Designing an antibody Fv against a peptidase C39 domain-containing protein

This site posed a problem of mixed chemistry. Acidic side chains and exposed loop backbone lay beside aromatic and aliphatic surfaces, so a binder had to cover the greasy patches without leaving polar groups stranded. The target was a peptidase C39 domain-containing protein from an unclassified Candidatus Peregrinibacteria bacterium, possibly one domain of it. All structures and binding effects here were computed predictions, and none was measured.

Target sequence: MDRLPVRSSAQTENWLCGPMGLKMVMQYLGKRSHERKIARLARATQEYGTTGEGLIFAAKQYGFHEAHIRDHSTIDDIRTFIHNRRMPVIVDYWSGDDGHYSVVTGIDDEDDENIHFQDPALGHECSWPINDFLRNWFDFETPYLVNKEDIILQRMIVLQNHITQTRTDIQKTLS

Starting Fv: VH: QVQLQESGPGLVAPSQSLSITCTVSGFSLTRYAINWVRQPPGKGLEWLGMIIGIELTFYNSALKSRLSISKDNSKSQVFLKMNSLHTDDTARYYCARGSRKGKGYWGQGTTLTVSS VL: DIVLTQSPASLSASVGETVTITCRASGNLFFLVAWYQQKQGKSPQLLVYYAKNLVDGVPSRFSGSGSGTQYSLKINSLQPEDFGSYYCQHRGLIERTFGGGTKLEIK

This is the structural model for those sequences.
Amino acid sequence: MDRLPVRSSAQTENWLCGPMGLKMVMQYLGKRSHERKIARLARATQEYGTTGEGLIFAAKQYGFHEAHIRDHSTIDDIRTFIHNRRMPVIVDYWSGDDGHYSVVTGIDDEDDENIHFQDPALGHECSWPINDFLRNWFDFETPYLVNKEDIILQRMIVLQNHITQTRTDIQKTLS
Amino acid sequence: QVQLQESGPGLVAPSQSLSITCTVSGFSLTRYAINWVRQPPGKGLEWLGMIIGIELTFYNSALKSRLSISKDNSKSQVFLKMNSLHTDDTARYYCARGSRKGKGYWGQGTTLTVSS
Amino acid sequence: DIVLTQSPASLSASVGETVTITCRASGNLFFLVAWYQQKQGKSPQLLVYYAKNLVDGVPSRFSGSGSGTQYSLKINSLQPEDFGSYYCQHRGLIERTFGGGTKLEIK
């Protein structure tokens, strides 16, 4: 399966994976943006990183009025956005010691294969087995990691539902 | 100032149980994963397990039948319990905080000797 | 489960030399690799996380690299304070395996 052509970018600080993920999706959609401005709009901090709500606020300030959070998402939801809608999504997942944001650019057809990311912490593409990703597809609300209700389960962040709003040069292929 | 300090019994007989406490300060225990690692004398590091969030725990598969990790967020304490001790469990035991920024914080460790 | 094989087990080198320590895994680590330095009698200290990212304050003569099943730590222009033991670690969610270690001795 072809991957969506999201250009890689590396986060400039270890707490900026959310803003950089958002920058990469906006760039794919034809919107110029800057990691530092996104971080300010999203109220990112060195201690707590960036909330999903902060990313949505920042995306809306850039004109993505349909931007929204989807919790309890499924692998099939990812396939719908990637395959059917050609729309990269940001996923919030546990990357060993901490929560992390990456941009999904592809997902293989078979469930025992891979999901593909542009990872802001690496500054390049990487892949995980779908089952390993699914087992890690959680994070915690900060600073309130004291209750089950603080668990963020299977969250993805969507800037828009279809590729028609922000980049007319993506083109009416109406030849 | 971020600190972690391990405390334990020092000397324990075989077949008994171990309880080691990691007391933390300078950060919220609810925000970070805490890992347990041990090092037998003259040997390498061995990961024992970790606790994340409310009480999501993961254990070294070779040891998991004997291990239990828990915490008390209000007391800023993490507990390592190990059953059915063997002389091979003699080691220095560390607790360590995972880090969003890559910087790691380790306690100084506490030595456990398992001997008759 | 993932097995890490670290090589060499021990190494002697002179100040100013460049050394490379290798960590080979029985399966793909997906860049979830850390490198630690441990000086005798001290707790381990993290040098590198996520395969190639240096911890703040670690000298730039240290570098991490690799992908898939093989990762390396390189120390350029070795200094006297660099001797000690080095460990790689797979930082998986379910299990976190250390390599067997490399003792680096200064000639």

Numbering is sequential along each chain and follows no antibody scheme. Binder residues are labelled VH or VL, and unlabelled residues belong to the target. Each trial edited the baseline, meaning the best design up to that point.

Trial 1. VH G53W/VL Y49N changed a CDR-H2 glycine that grazed Phe140 and Leu145 and a framework tyrosine that grazed Asn14. The variant looked like neither a better nor a worse binder than the baseline, which was kept. VH Trp53 packed against Trp94, Phe140 and Leu145, while VL Asn49 found no stable partner. However, VH Ile52 lost Trp94, and VH Ile54 lost Val146 and Asn147, so the new packing may merely have replaced the old.

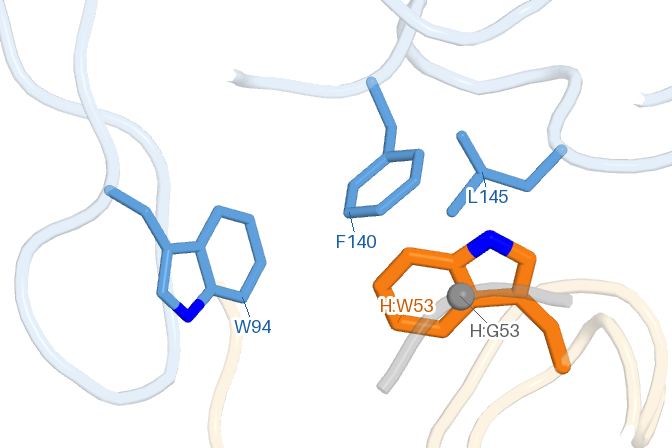
VH G53W is shown beside Trp94, Phe140 and Leu145, with the old side chain gray, the new one orange and target residues blue. Here and below, any dashes link polar atoms that lie close in one sampled model; the text counts only contacts that most of the models share.

Trial 2. VH G53W was made alone, again replacing the glycine at the edge of Phe140 and Leu145. The model said it greatly weakened the interface, and could not place the binder reliably. Tryptophan demands much more room and backbone restraint than glycine, yet it had fitted alongside VL Y49N. The contacts did not explain the difference.

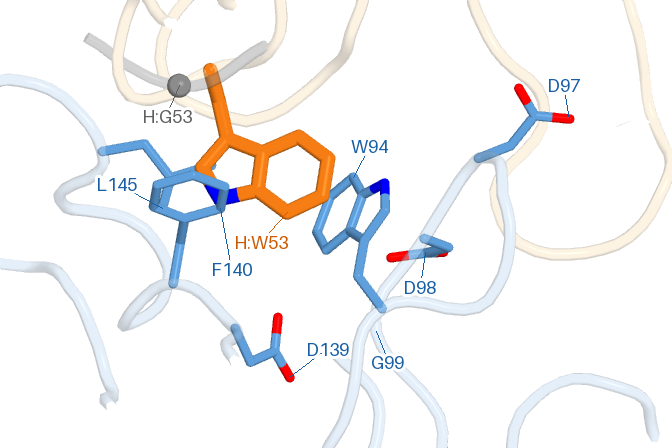
VH G53W, laid onto the earlier design's pose, is shown near Trp94, Phe140 and Leu145.

Trial 3. VH G98Q/VL R91A altered two neighbors of Asp97: a CDR-H3 glycine that brushed it and a CDR-L3 arginine that formed a salt bridge with it. Carrying both, the binder was impaired in predicted binding, and its position became uncertain. Losing the charge pair was a plausible cause, but so was crowding by the glutamine.

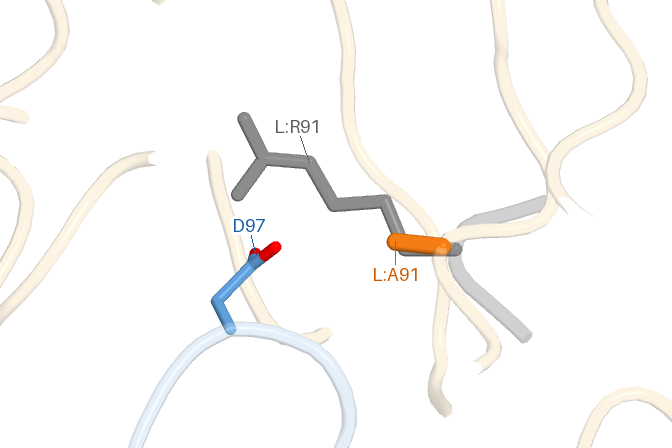
VL R91A is shown with Asp97.

Trial 4. VL L93Y replaced a CDR-L3 leucine that rested against Trp94, Asn136 and Phe138. With this edit, the binder was expected to bind less avidly, and no dependable pose emerged. A longer, rigid ring ending in a hydroxyl may have suited this largely aromatic niche less well than the compact leucine.

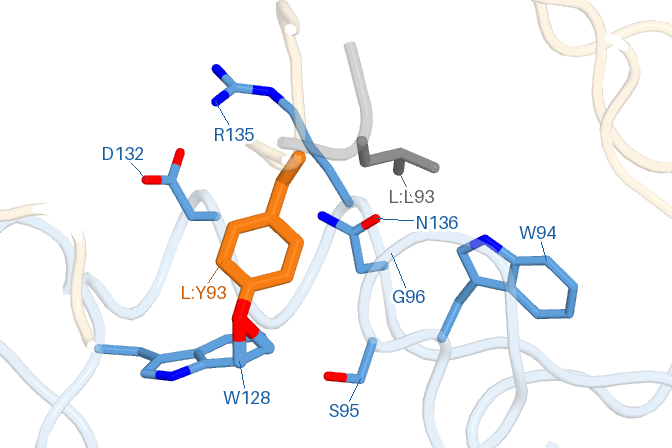
VL L93Y is shown near Trp94, Arg135 and Asn136.

Trial 5. VH G98Q/VL R96M paired the same change to the glycine near Asp97 with one in CDR-L3. There, VL Arg96 had packed against Gly96, hydrogen-bonded to its backbone and formed a salt bridge with Asp97. The variant looked like a far worse binder than the baseline, with no trustworthy pose. Methionine could supply neither polar interaction, but both designs containing VH G98Q had now fared poorly, so the blame could not be assigned.

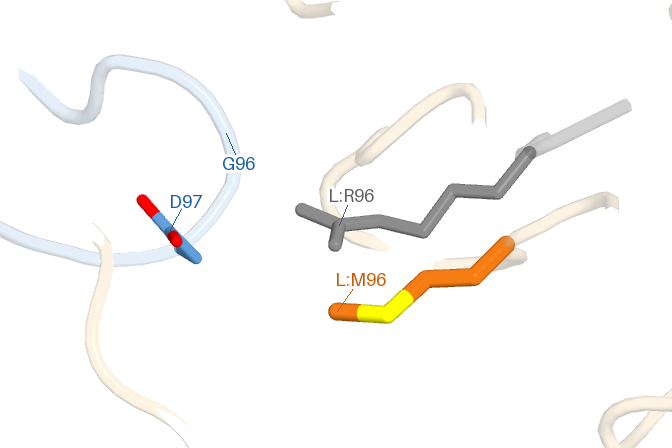
VL R96M is shown with Gly96 and Asp97.

Trial 6. VH I52K/I54L changed two CDR-H2 isoleucines, the first lying against Trp94 and Phe140 and the second along Val146, Asn147 and Lys148. The model said the pair weakened the interface severely, and the binding geometry was unresolved. Putting a charged lysine against aromatic rings seemed the likelier cost, although the leucine was not tested separately.

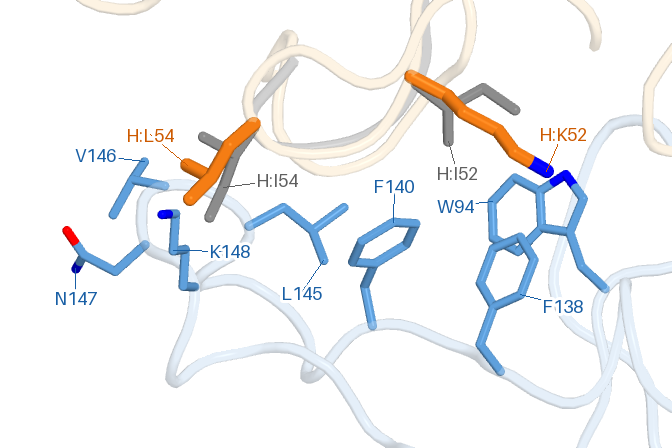
VH I52K/I54L, laid onto the earlier design's pose, is shown with Trp94, Phe140, Val146, Asn147 and Lys148.

Trial 7. VH A33L/I54D changed a CDR-H1 alanine that just reached Asp97 and the isoleucine lying along Val146, Asn147 and Lys148. Carrying these edits, the binder was improved in predicted binding and became the baseline. VH Leu33 packed against Asp97, whereas VH Asp54 only skimmed Val146 and Asn147, and VL Leu93 lost Asn136. The leucine may have filled a gap, or the aspartate may have suited a water-exposed edge.

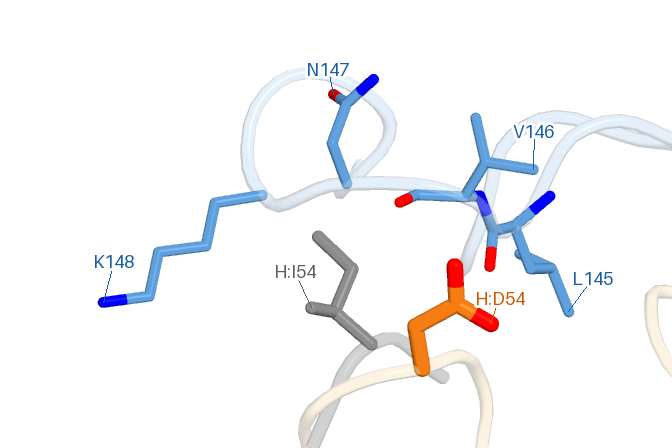
VH I54D is shown beside Leu145, Val146, Asn147 and Lys148.

Trial 8. VL R96Y replaced the arginine that hydrogen-bonded to the Gly96 backbone and paired with Asp97. With it, the binder was expected to bind more avidly, and the edit was carried forward. VL Tyr96 kept the backbone hydrogen bond and packed against Gly96, as VL Arg91 now did too. The lost salt bridge was apparently dispensable, perhaps because VL Arg91 still served Asp97. Tyrosine offered both a flat face and a side-chain donor, which methionine had lacked.

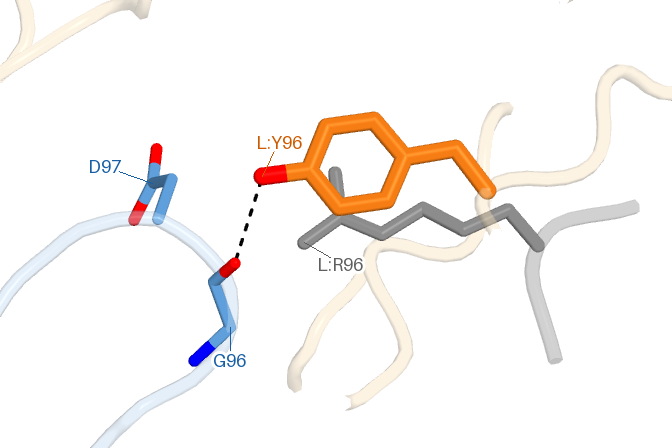
VL R96Y is shown with Gly96 and Asp97.

Trial 9. VH L56I/VL K52A changed a CDR-H2 leucine, by then resting on Phe140, and a CDR-L2 lysine that lay against Leu122 and hydrogen-bonded to its backbone. The variant looked like a worse binder than the baseline. VH Ile56 still met Phe140, but VL Ala52 held no lasting contact. That pointed to the missing lysine, without clearing the isoleucine.

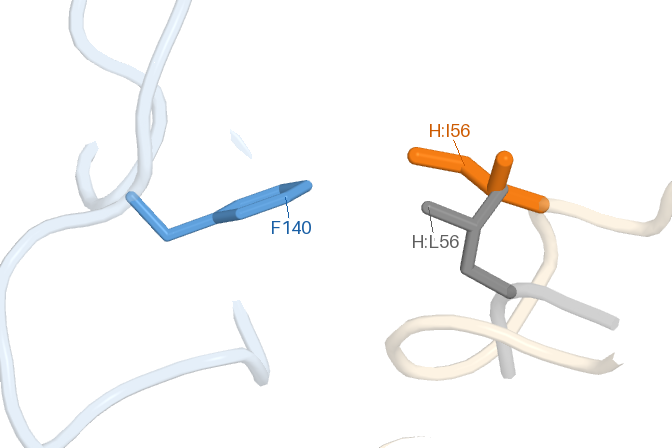
VH L56I is shown with Phe140.

Trial 10. VH Y32I/VL N53H replaced a CDR-H1 tyrosine hydrogen-bonded to Glu47 and a CDR-L2 asparagine in slight contact with Ala121. The model said the edits weakened the interface. VL His53 gained a hydrogen bond to the Ala121 backbone, but VH Ile32 fell out of contact. The hydrogen bonds from VH Ser99 to Asp97 and from VH Arg100 to the Glu47 backbone also vanished, as did VL Arg91's packing on Gly96. The tyrosine may have helped organize this polar network.

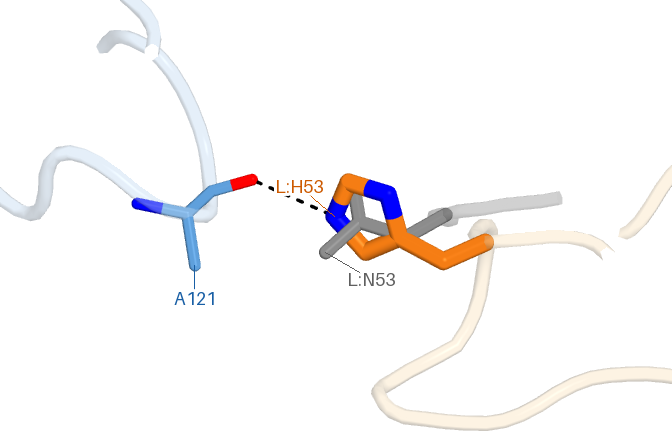
VL N53H is shown with Ala121.

Trial 11. VH R100M/VL Y50V changed a CDR-H3 arginine bonded to the Glu47 backbone and a CDR-L2 tyrosine that hydrogen-bonded to Asp119 and packed against Asp119, Ala121 and Leu122. Carrying them, the binder was heavily impaired in predicted binding. VH Met100 only brushed Glu47 and Asp98, and VL Val50 scarcely reached Leu122. Both sites had lost a hydrogen-bond donor on an acidic surface, and either loss could have mattered.

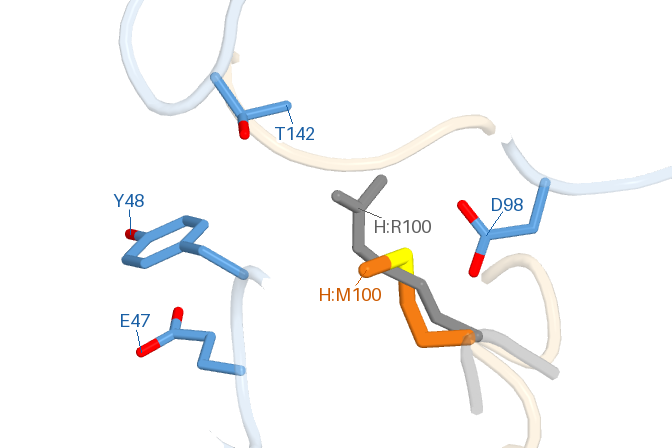
VH R100M is shown near Glu47, Tyr48, Asp98 and Thr142.

Trial 12. VH Y32F/VL Y50V removed the hydroxyl that bonded to Glu47 and again replaced the tyrosine spanning Asp119, Ala121 and Leu122. With this pair, the binder was expected to bind far less avidly. VH Phe32 merely grazed Glu47, VL Val50 retained only Leu122, and VH Lys101 stopped packing on Asp98. Both designs with VL Y50V had dropped sharply, suggesting that valine lacked the needed reach and hydroxyl, though it was never tried alone.

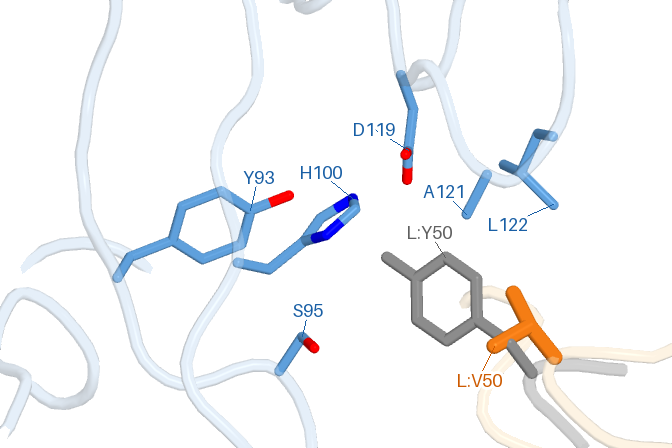
VL Y50V is shown near Asp119, Ala121 and Leu122.

Trial 13. VL K52L/R91S replaced the lysine that packed and hydrogen-bonded at Leu122 and the arginine that covered Gly96 and Asp97, forming a salt bridge with the latter. The variant looked like a much worse binder than the baseline. VL Leu52 kept the packing without the hydrogen bond, and VL Ser91 touched only Gly96. VL Tyr96 also lost its packing on Gly96, and VH Lys101 its packing on Asp98. Leaving Asp97 without a positive partner was probably part of the cost.

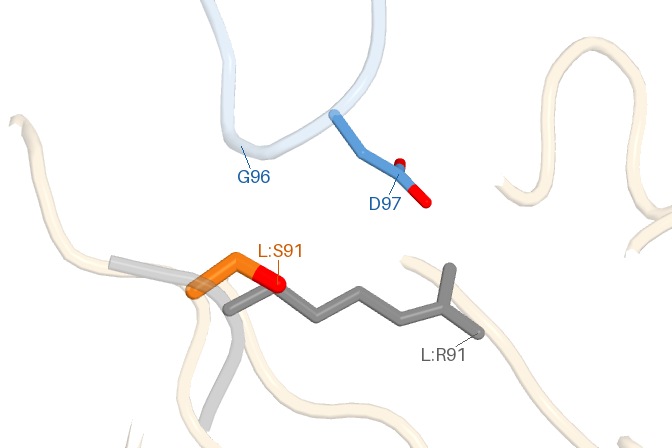
VL R91S is shown with Gly96 and Asp97.

Trial 14. VH I52T changed only the isoleucine resting on Phe140. The model said it weakened the interface drastically, and offered no convincing pose. Threonine kept the branched shape but was smaller and more polar. Together with the earlier lysine variant, this suggested that the position needed nonpolar bulk.

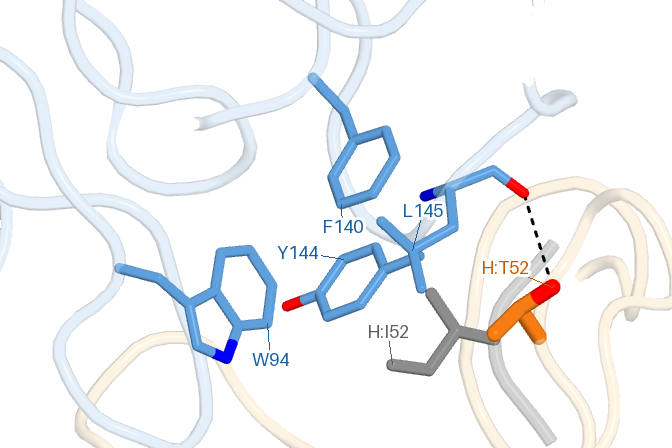
VH I52T is shown near Trp94, Phe140, Tyr144 and Leu145.

Trial 15. VH R100Y replaced the arginine that hydrogen-bonded to the Glu47 backbone. Carrying it, the binder was impaired in predicted binding. VH Tyr100 packed against Asp98 but did not reproduce that bond. Between Glu47 and Asp98, a flexible, positive donor probably fitted better than a neutral side chain, consistent with the methionine variant.

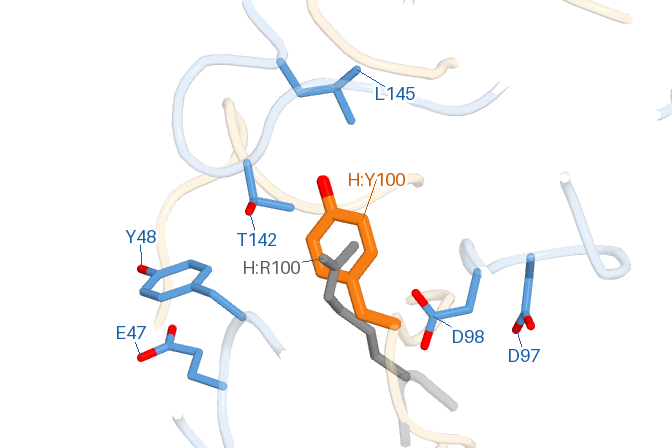
VH R100Y is shown near Glu47, Tyr48, Asp97 and Asp98.

Trial 16. VH K101F/VL F30N changed residues in CDR-H3 and CDR-L1. The lysine had touched Asn14, Trp15 and Asp98, with a backbone hydrogen bond to Asn14 and a salt bridge to Asp98. The phenylalanine had lain against Trp128, Pro129 and Asp132. With these edits, the binder was expected to bind more avidly, and it became the baseline. VH Phe101 spread across Asn14, Trp15, Glu47, Tyr48 and Gly49, its backbone now bonding to Asp98. VL Asn30 kept Trp128 and hydrogen-bonded to Asp132, while VL Tyr50 gained Ser95. Broader packing and a polar partner for Asp132 could each have helped.

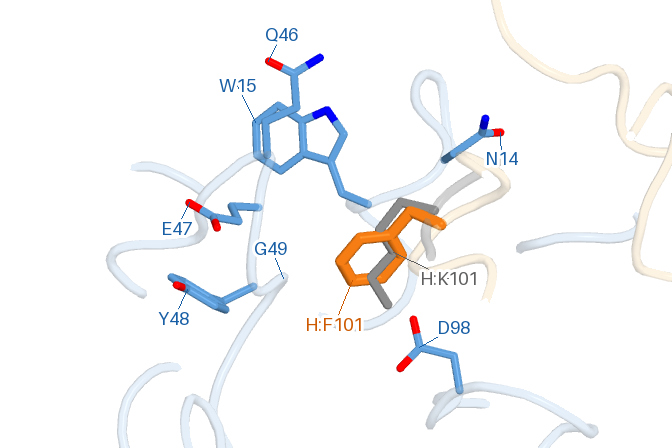
VH K101F is shown among Asn14, Trp15, Glu47, Tyr48, Gly49 and Asp98.

Trial 17. VL N28R lengthened a CDR-L1 residue that had only skimmed Pro129. The variant looked like a better binder than the baseline and was kept. VL Arg28 packed against Pro129 and hydrogen-bonded to Asn114 and the Ser127 backbone. VH Phe101 gained a backbone bond to Asn14, while VL Tyr49 lost its packing there. Arginine's length probably let it reach acceptors beyond the range of asparagine.

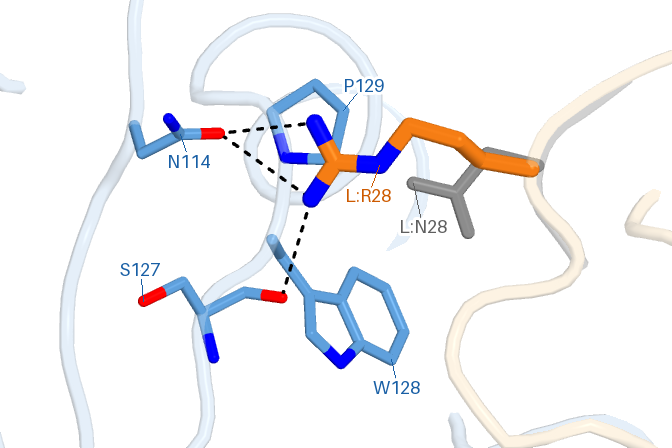
VL N28R is shown with Asn114, Ser127, Trp128 and Pro129.

The best design overall carried VH A33L/I54D/K101F and VL N28R/F30N/R96Y. It was predicted to bind far better than the starting Fv, with a confidently modelled interface.

Final Fv: VH: QVQLQESGPGLVAPSQSLSITCTVSGFSLTRYLINWVRQPPGKGLEWLGMIIGDELTFYNSALKSRLSISKDNSKSQVFLKMNSLHTDDTARYYCARGSRFGKGYWGQGTTLTVSS VL: DIVLTQSPASLSASVGETVTITCRASGRLNFLVAWYQQKQGKSPQLLVYYAKNLVDGVPSRFSGSGSGTQYSLKINSLQPEDFGSYYCQHRGLIEYTFGGGTKLEIK

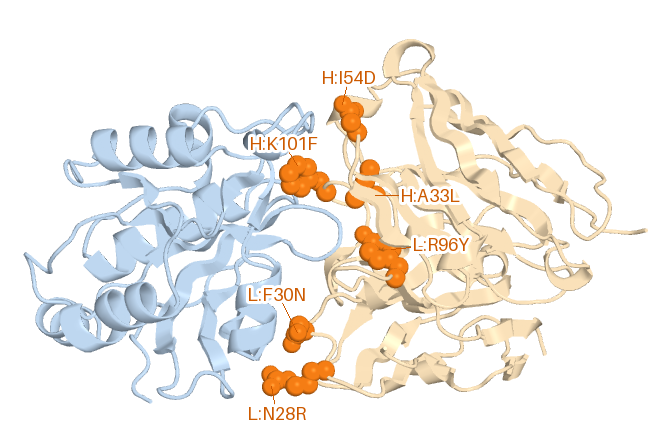
The whole final complex is shown with the target pale blue, the binder pale orange and the side chains that differ from the start as orange spheres.

On the acidic loops, the predictions favored well-placed hydrogen-bond donors and positive charges. VL Arg91 and VH Ser99 served Asp97, VH Arg100 paired with Asp98 in the final complex, and VH Tyr32 and VL Tyr50 bonded to Glu47 and Asp119. Exposed backbone was met by VL Tyr96 at Gly96, VL Lys52 at Leu122 and VL Arg28 at Ser127. For packing, they favored VH Ile52 on Phe140 and Leu145 and VL Leu93 on Phe138. The paired changes supported leucine at VH 33 with aspartate at VH 54, and an aromatic ring at VH 101 with asparagine at VL 30.

The predictions disfavored polar residues at VH 52, tyrosine at VL 93 or VH 100, and tryptophan at VH 53 on its own. On evidence from paired edits only, they also disfavored glutamine at VH 98 and removing the donors at VH 32, VL 50, VL 52 or VL 91. Giving up a salt bridge was favorable only where the replacement still packed against the target and kept a hydrogen bond.